The target was endoribonuclease VapD from Pseudomonadota.

Target sequence: MFAIAFDLVVADTTKNHPKGVAQAYADIRNTLTRFGFEWRQGSLYTTDKDDLANLFAAIMALKALPWFPASVRDIRAFKIEHWSDFTTLVKN

Starting antibody Fv, numbered sequentially along each chain: VH: QVQLVQSGAEVKKPGASVKVSCKASGYTFADYFMHWVRQAPGQGLEWMGYIYPKYDVIKYNEKFKGKATMTSDTSASTAYMELSSLRSDDTAVYYCAREDIASGFALDYWGQGTTVTVSS VL: DIVMTQSPSTLSASVGDRVTITCKASQSVEGSLAWYQQKPGKAPKLLISDADDLESGVPSRFSGSGSGTEFTLTISSLQPDDFATYFCQQNFYLPWTFGQGTKLEIK

Folding the sequences together gives this model.
Amino acid sequence: MFAIAFDLVVADTTKNHPKGVAQAYADIRNTLTRFGFEWRQGSLYTTDKDDLANLFAAIMALKALPWFPASVRDIRAFKIEHWSDFTTLVKN
Amino acid sequence: QVQLVQSGAEVKKPGASVKVSCKASGYTFADYFMHWVRQAPGQGLEWMGYIYPKYDVIKYNEKFKGKATMTSDTSASTAYMELSSLRSDDTAVYYCAREDIASGFALDYWGQGTTVTVSS
Amino acid sequence: DIVMTQSPSTLSASVGDRVTITCKASQSVEGSLAWYQQKPGKAPKLLISDADDLESGVPSRFSGSGSGTEFTLTISSLQPDDFATYFCQQNFYLPWTFGQGTKLEIK
Repeated sequence: MFAIAFDLVVADTTKNHPKGVAQAYADIRNTLTRFGFEWRQGSLYTTDKDDLANLFAAIMALKALPWFPASVRDIRAFKIEHWSDFTTLVKN
Repeated sequence: QVQLVQSGAEVKKPGASVKVSCKASGYTFADYFMHWVRQAPGQGLEWMGYIYPKYDVIKYNEKFKGKATMTSDTSASTAYMELSSLRSDDTAVYYCAREDIASGFALDYWGQGTTVTVSS
Repeated sequence: DIVMTQSPSTLSASVGDRVTITCKASQSVEGSLAWYQQKPGKAPKLLISDADDLESGVPSRFSGSGSGTEFTLTISSLQPDDFATYFCQQNFYLPWTFGQGTKLEIK
């Protein structure tokens, strides 16, 4: 399972994206879903595809967004065995 | 000028295969997603999947997995869709359509459509 | 799958009328909605992307609005060229889905 995590610089994203920060996150979601990535929380996406070429293609698609290179603080990818959601356990 | 020109109408018998082509011009073919959309007679539009030729990234609508096979030939600027094991309910107009993710994720240019008729 | 429901299915109107077509998503698609026009025997034509972004070359009498689950396409003063079928389409969740269409007919 691959994961992508990123941070946007809010000030740069506001300046560089024609429709603002909320639409910037929607555009990232729309881009990453093309490559089988699913939103988990915040700026974290995962895919069950065990395909490094697909991961690279997803990263290059984000780079192709005109506003993204100047607005992203960092973007990282990593391989994980599994993930778990403890939200209900913690809140109850 | 962006143009998508599809292959001509096809009449097929049940069980046959058909391969529809979509030749692109006026832009860099490999840099854009190519989608396939079908429209059965008198019906609405149904998304079938896409190919991203630059990295050969392909996604099918689950409904058409095993029915449709999408490929591309970047040197010919052409996308293909093959339909296998044709049945009468595969009778439809099949469109190719380009997506530019940098300009709102919509299908901005469409081919003229290819009518596939499946009859005994 | 996200169900996109258009209303009305058929709309009769006269040249010069203001018309509104609605599109409802079964769950939020945020702003990820497009509108297409299709004339008989022709391919669909993109009118609006991102709910409210008018495509280049589309007349300014067309406008879109909405977000989340409810969207509208408005034609402020209907022209003879506008009699067609209109489709909404969401591109937020896979599989991408279209509305069933709204046929705009001359009264």

All structures and binding outcomes described here were computed rather than measured.

The first variant changed Y to T at heavy-chain position 55, where the tyrosine had rested against target F56, A57 and M60. Computationally, it bound far more favorably than the starting design, and it became the baseline. The threonine lay against target A53 and N54, hydrogen-bonded to N54 and used its backbone to bond to K49. Neighboring heavy-chain Y50, Y52 and V57 also gained contacts, suggesting that a small polar side chain let the whole loop settle.

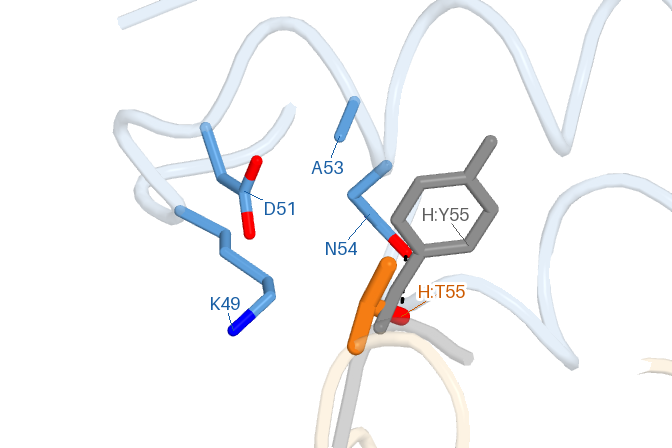
Y to T at heavy-chain position 55, with the old side chain overlaid in gray, the new one in orange, and target K49, D51, A53 and N54 in blue. Here and below, any dashes link polar atoms that lie close in one sampled model; some don't hold up in repeat predictions, and the text doesn't count them.

Light-chain D53 only grazed target K19. The variant with D to S at this position brought no predicted gain or loss, and the baseline stayed. The serine had no steady target contact, so this charge appeared dispensable.

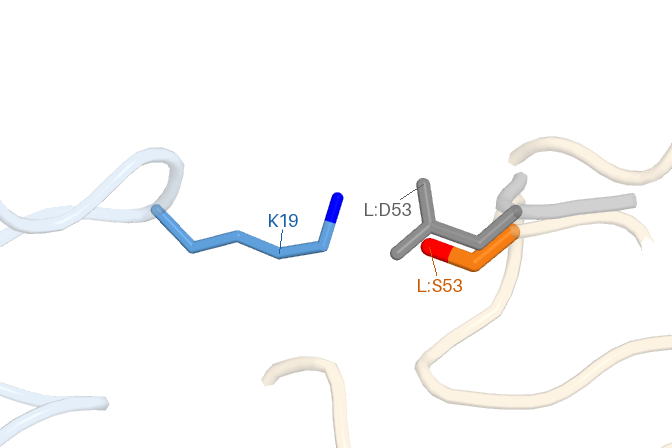
D to S at light-chain position 53, near target K19.

Two light-chain changes came together: D to I at position 52, which had formed a salt bridge with target K19, and L to I at position 94, which had brushed target R34. The predictions read as a loss for binding, and the pair was set aside. Light-chain I52 still touched the lysine but could not pair with its charge, while light-chain I94 made no lasting contact. The missing salt bridge was a plausible cause, though neither change was tested alone.

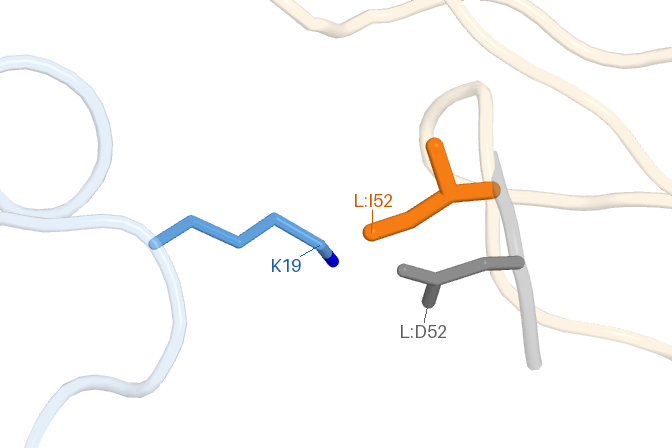
D to I at light-chain position 52, near target K19.

Heavy-chain V57 lay against target F35 and K49. In the variant with V to I at position 57, predicted binding was greatly diminished, so valine stayed. The isoleucine kept both contacts and reached target N54, but heavy-chain T55 lost its backbone bond to target K49, and heavy-chain Y52 left target A57. One extra methylene apparently sufficed to unseat the loop.

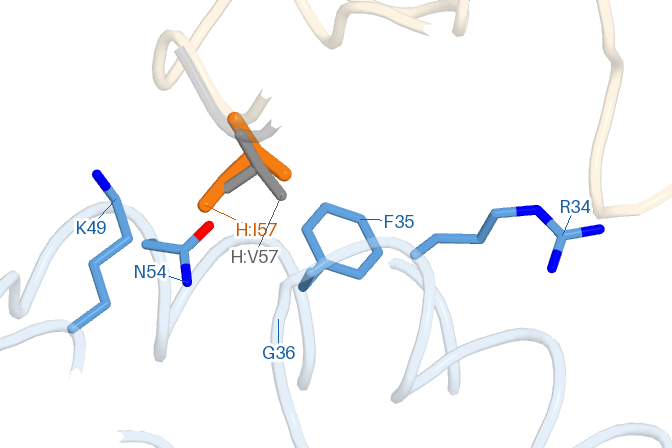
V to I at heavy-chain position 57, among target R34, F35, G36, K49 and N54.

Light-chain S32 hydrogen-bonded to target Q23. With S to R at position 32, modelled binding weakened, and serine was retained. The arginine formed a salt bridge with target D27 and a hydrogen bond with N30, but light-chain N91 and F92 lost their backbone bonds to target N30 and R29. The long side chain probably made its contacts at its neighbors' expense.

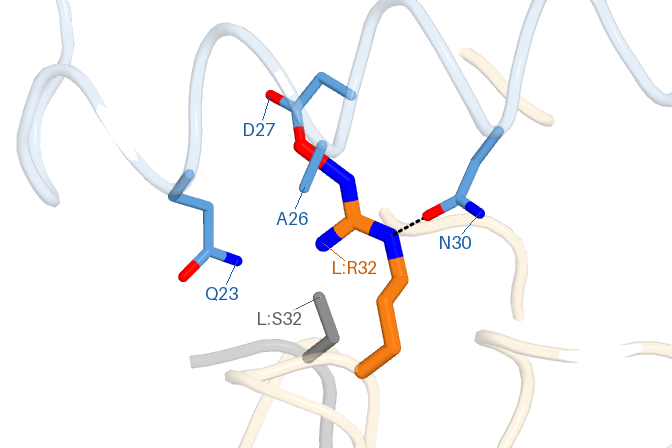
S to R at light-chain position 32, facing target Q23, A26, D27 and N30.

The change of E to D at light-chain position 30 shortened a side chain that skimmed target A22 and Q23. In terms of predicted binding, it was a step backward from the baseline and was dropped. The aspartate skimmed the same residues and target A26, and these faint contacts did not explain the loss.

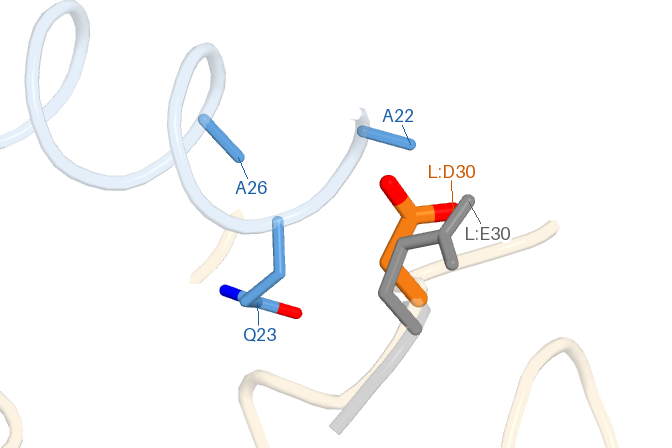
E to D at light-chain position 30, beside target A22, Q23 and A26.

The same lightly engaged glutamate was replaced by E to L at light-chain position 30. Computationally, this binder compared favorably with the baseline and took its place. The leucine settled against target A22 and Q23. This alanine-bearing stretch of helix seemed to suit a nonpolar side chain better than either acid, whose charge is costly to withdraw from water.

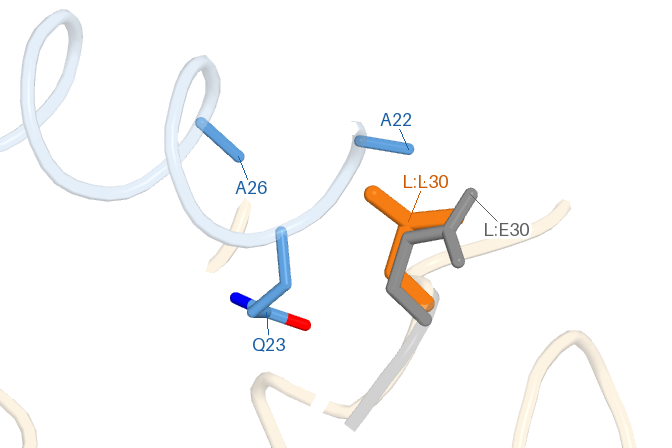
E to L at light-chain position 30, beside target A22, Q23 and A26.

Heavy-chain D56 made only glancing contact with target K49. The variant with D to N at position 56 was predicted to bind no better and no worse, and was not adopted. The asparagine remained just as peripheral, suggesting that the charge contributed little.

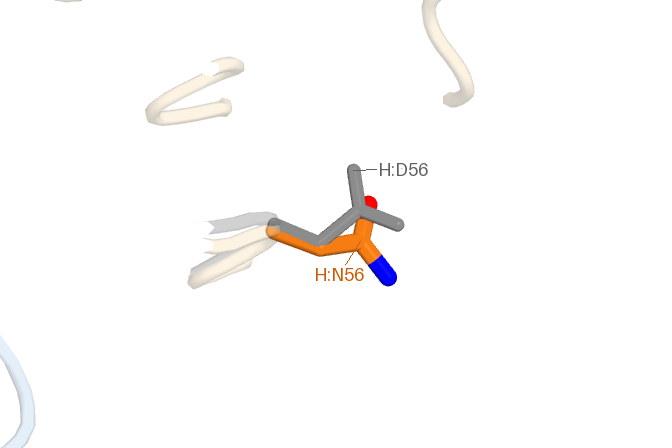
D to N at heavy-chain position 56, with no target residue close enough to be drawn.

D to N at heavy-chain position 56 was then combined with W to M at light-chain position 96, where the tryptophan had leaned on target R34. Judged by the predictions, the pair was a gain for binding, and both changes entered the baseline. The asparagine still only grazed target K49, the methionine scarcely reached target R34, and heavy-chain F105 gained contact with target T31. Since the asparagine alone had been neutral, the methionine was the likelier contributor, perhaps because a slimmer, flexible side chain left its neighbors more room.

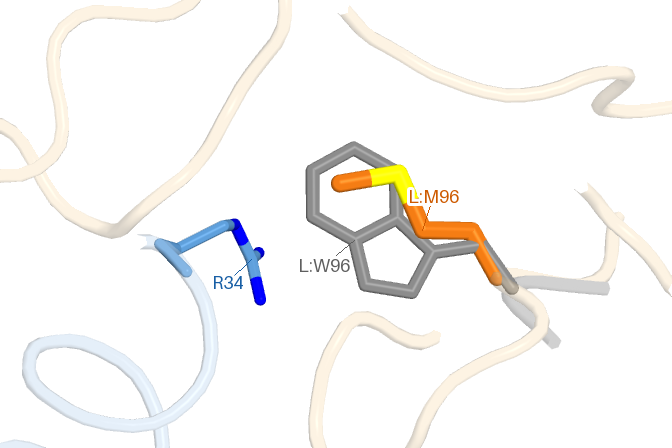
W to M at light-chain position 96, near target R34.

The next variant joined T to Q at heavy-chain position 55 with Y to E at light-chain position 93. The threonine had bonded to target K49 and N54, and the tyrosine had rested on target R29. Computed binding was diminished, and neither change was kept. The glutamine touched target A53, N54 and A57 without either hydrogen bond, while the glutamate formed no salt bridge with target R29 and hardly touched it. Either change could have been responsible.

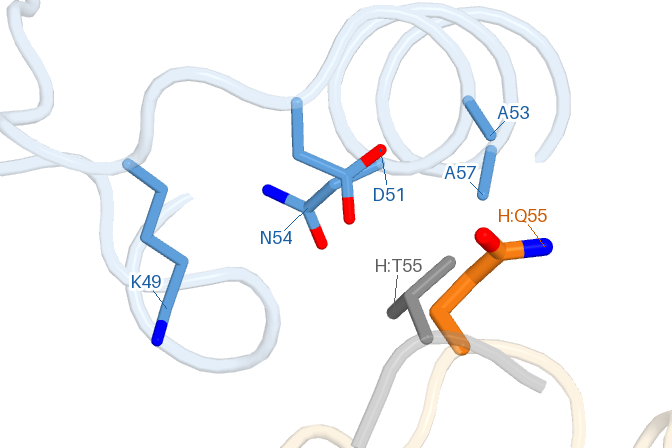
T to Q at heavy-chain position 55, among target K49, D51, A53, N54 and A57.

T to Y at heavy-chain position 55, the partner of target K49 and N54, was paired with F to Y at light-chain position 92, which lay against target A26 and R29. With these changes, predicted binding weakened, and the baseline stood. Heavy-chain Y55 touched target A53 and A57 but lacked the threonine's bonds. Light-chain Y92 kept its backbone bond to target R29 but no longer packed against it. The first variant pointed to heavy-chain position 55 as a likely cause, leaving the other change's share unknown.

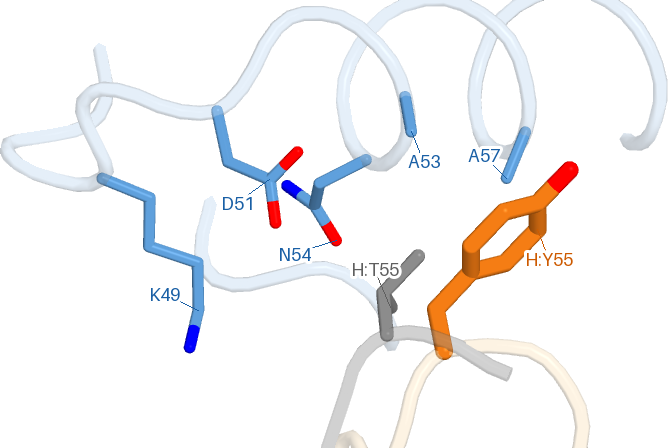
T to Y at heavy-chain position 55, among target K49, D51, A53, N54 and A57.

In the light chain, Y to H at position 93 and L to T at position 94 replaced residues that rested on target R29 and brushed target R34, respectively. In terms of modelled binding, the pair was neither a gain nor a loss, and it was not carried forward. Both contacts persisted, suggesting that another flat ring could serve against the arginine.

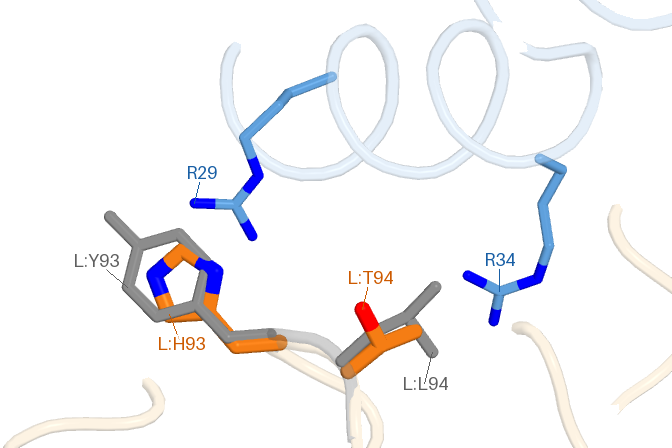
Y to H at light-chain position 93 and L to T at position 94, near target R29 and R34.

Another variant combined T to Y at heavy-chain position 55 with N to D at light-chain position 91. The threonine had bonded to target K49 and N54, and the asparagine's backbone to target N30. Computationally, this binder bound far less favorably than the baseline and was discarded. The aspartate kept the backbone bond and added a salt bridge with target R34, while the tyrosine lay on target F56 and A57, and heavy-chain Y50, Y52 and V57 lost contacts. The new ion pair evidently offered no rescue, though the contacts did not explain the size of the loss.

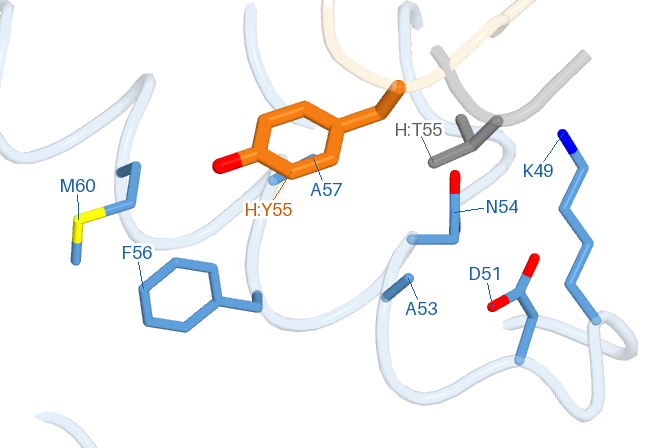
T to Y at heavy-chain position 55, among target K49, N54, F56, A57 and M60.

Heavy-chain Y52 sat against target F35 and A57. The variant with Y to F at position 52 showed no computed gain or loss, so tyrosine stayed. The phenylalanine made the same contacts, implying that the ring mattered more than its hydroxyl.

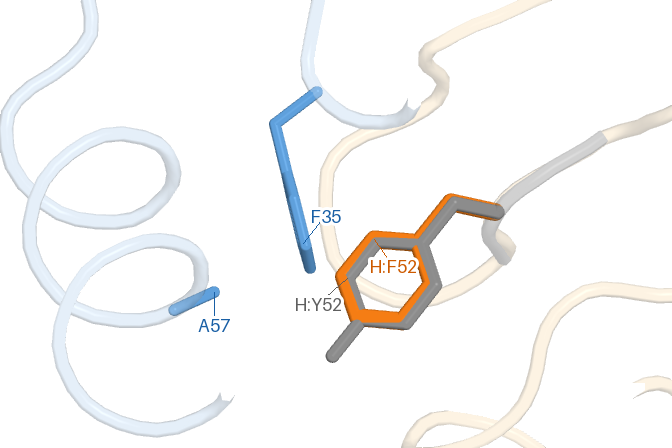
Y to F at heavy-chain position 52, beside target F35 and A57.

Light-chain S32, the hydrogen-bond partner of target Q23, was varied again. With S to Y at position 32, predicted binding weakened, and the change was dropped. The tyrosine spread across target Q23, A26 and D27 and formed hydrogen bonds there. However, light-chain L30 came away from target A22 and Q23, and light-chain F92 lost its backbone bond to target R29. As with arginine, bulk here seemed to displace neighboring contacts.

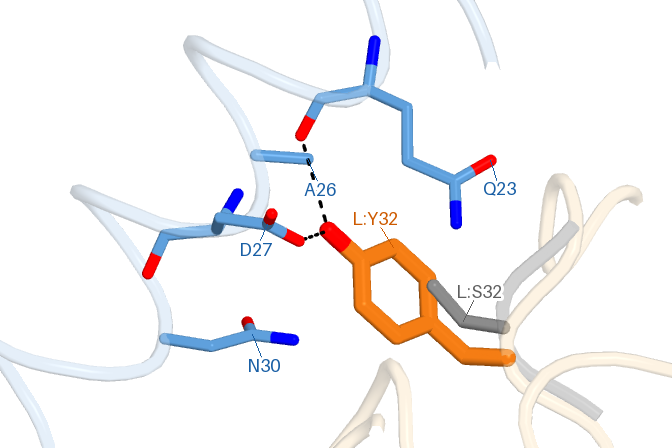
S to Y at light-chain position 32, facing target Q23, A26, D27 and N30.

In the heavy chain, T to Y at position 55 accompanied V to T at position 57. The old threonine had bonded to target K49 and N54, and the valine had lain against target F35 and K49. Modelled binding was diminished, leaving the baseline in place. The tyrosine again lacked those bonds, and heavy-chain T57 only skimmed the target. Both bulk at the first position and polarity at the second may have contributed.

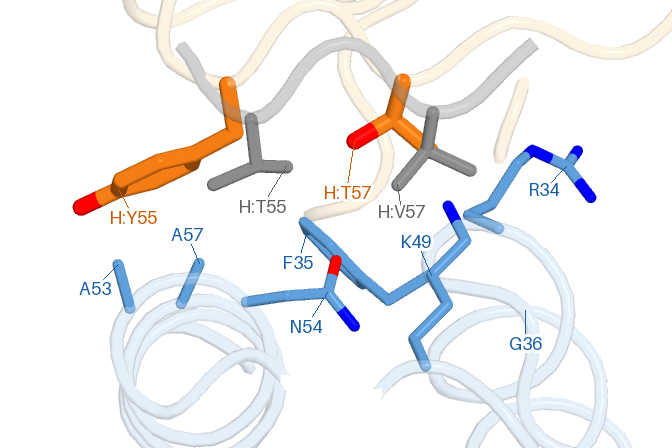
T to Y at heavy-chain position 55 and V to T at position 57, near target F35, K49, A53, N54 and A57.

T to M at heavy-chain position 55 replaced the same partner of target K49 and N54 on its own. With methionine, predicted binding weakened, and threonine was retained. The methionine touched target A53, N54 and A57 but made neither hydrogen bond, and heavy-chain Y52 and V57 lost contacts. Like tyrosine and glutamine, it was probably too large for the loop to sit closely.

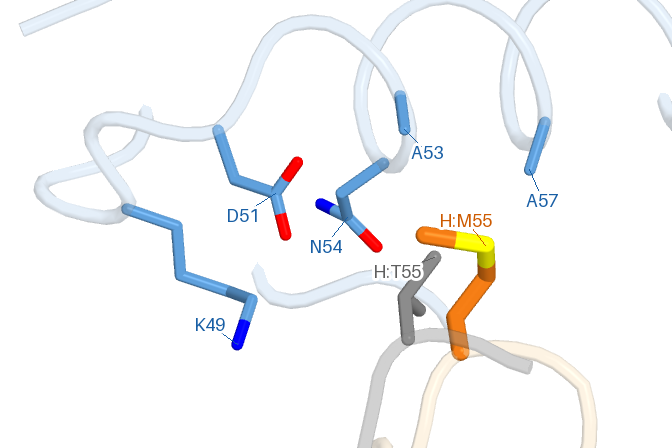
T to M at heavy-chain position 55, among target K49, D51, A53, N54 and A57.

The best design overall carried Y to T at position 55 and D to N at position 56 in the heavy chain, with E to L at position 30 and W to M at position 96 in the light chain. It was predicted to bind far better than the start, through a confidently modelled interface.

Final sequence: VH: QVQLVQSGAEVKKPGASVKVSCKASGYTFADYFMHWVRQAPGQGLEWMGYIYPKTNVIKYNEKFKGKATMTSDTSASTAYMELSSLRSDDTAVYYCAREDIASGFALDYWGQGTTVTVSS VL: DIVMTQSPSTLSASVGDRVTITCKASQSVLGSLAWYQQKPGKAPKLLISDADDLESGVPSRFSGSGSGTEFTLTISSLQPDDFATYFCQQNFYLPMTFGQGTKLEIK

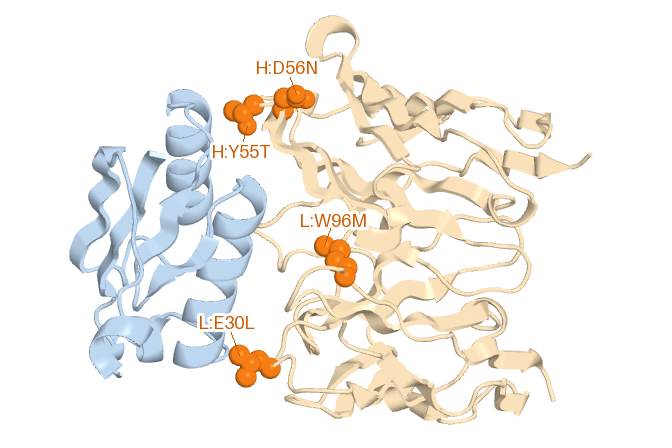
The whole final complex, with the target in pale blue, the binder in pale orange and the side chains that differ from the start as orange spheres.

Around target F35, K49 and A53 to A57, the predictions favored a closely fitted heavy-chain loop: a small hydrogen-bonding threonine at position 55, valine at 57 and an aromatic ring at 52. Target R34 was held by heavy-chain F33, Y50, I101 and a salt bridge from E99, none of which was varied. Beside it, methionine appeared preferable to tryptophan at light-chain position 96.

Along the target helix from A22 to N30, the predictions favored a nonpolar side chain at light-chain position 30 and a small serine at 32, with rings retained at 92 and 93. An acid at light-chain position 52, facing target K19, seemed worth keeping, whereas the charges at light-chain 53 and heavy-chain 56 mattered little. Above all, the predictions disfavored extra bulk at heavy-chain 55 and 57 and light-chain 32, where larger side chains made new contacts while their neighbors lost existing ones.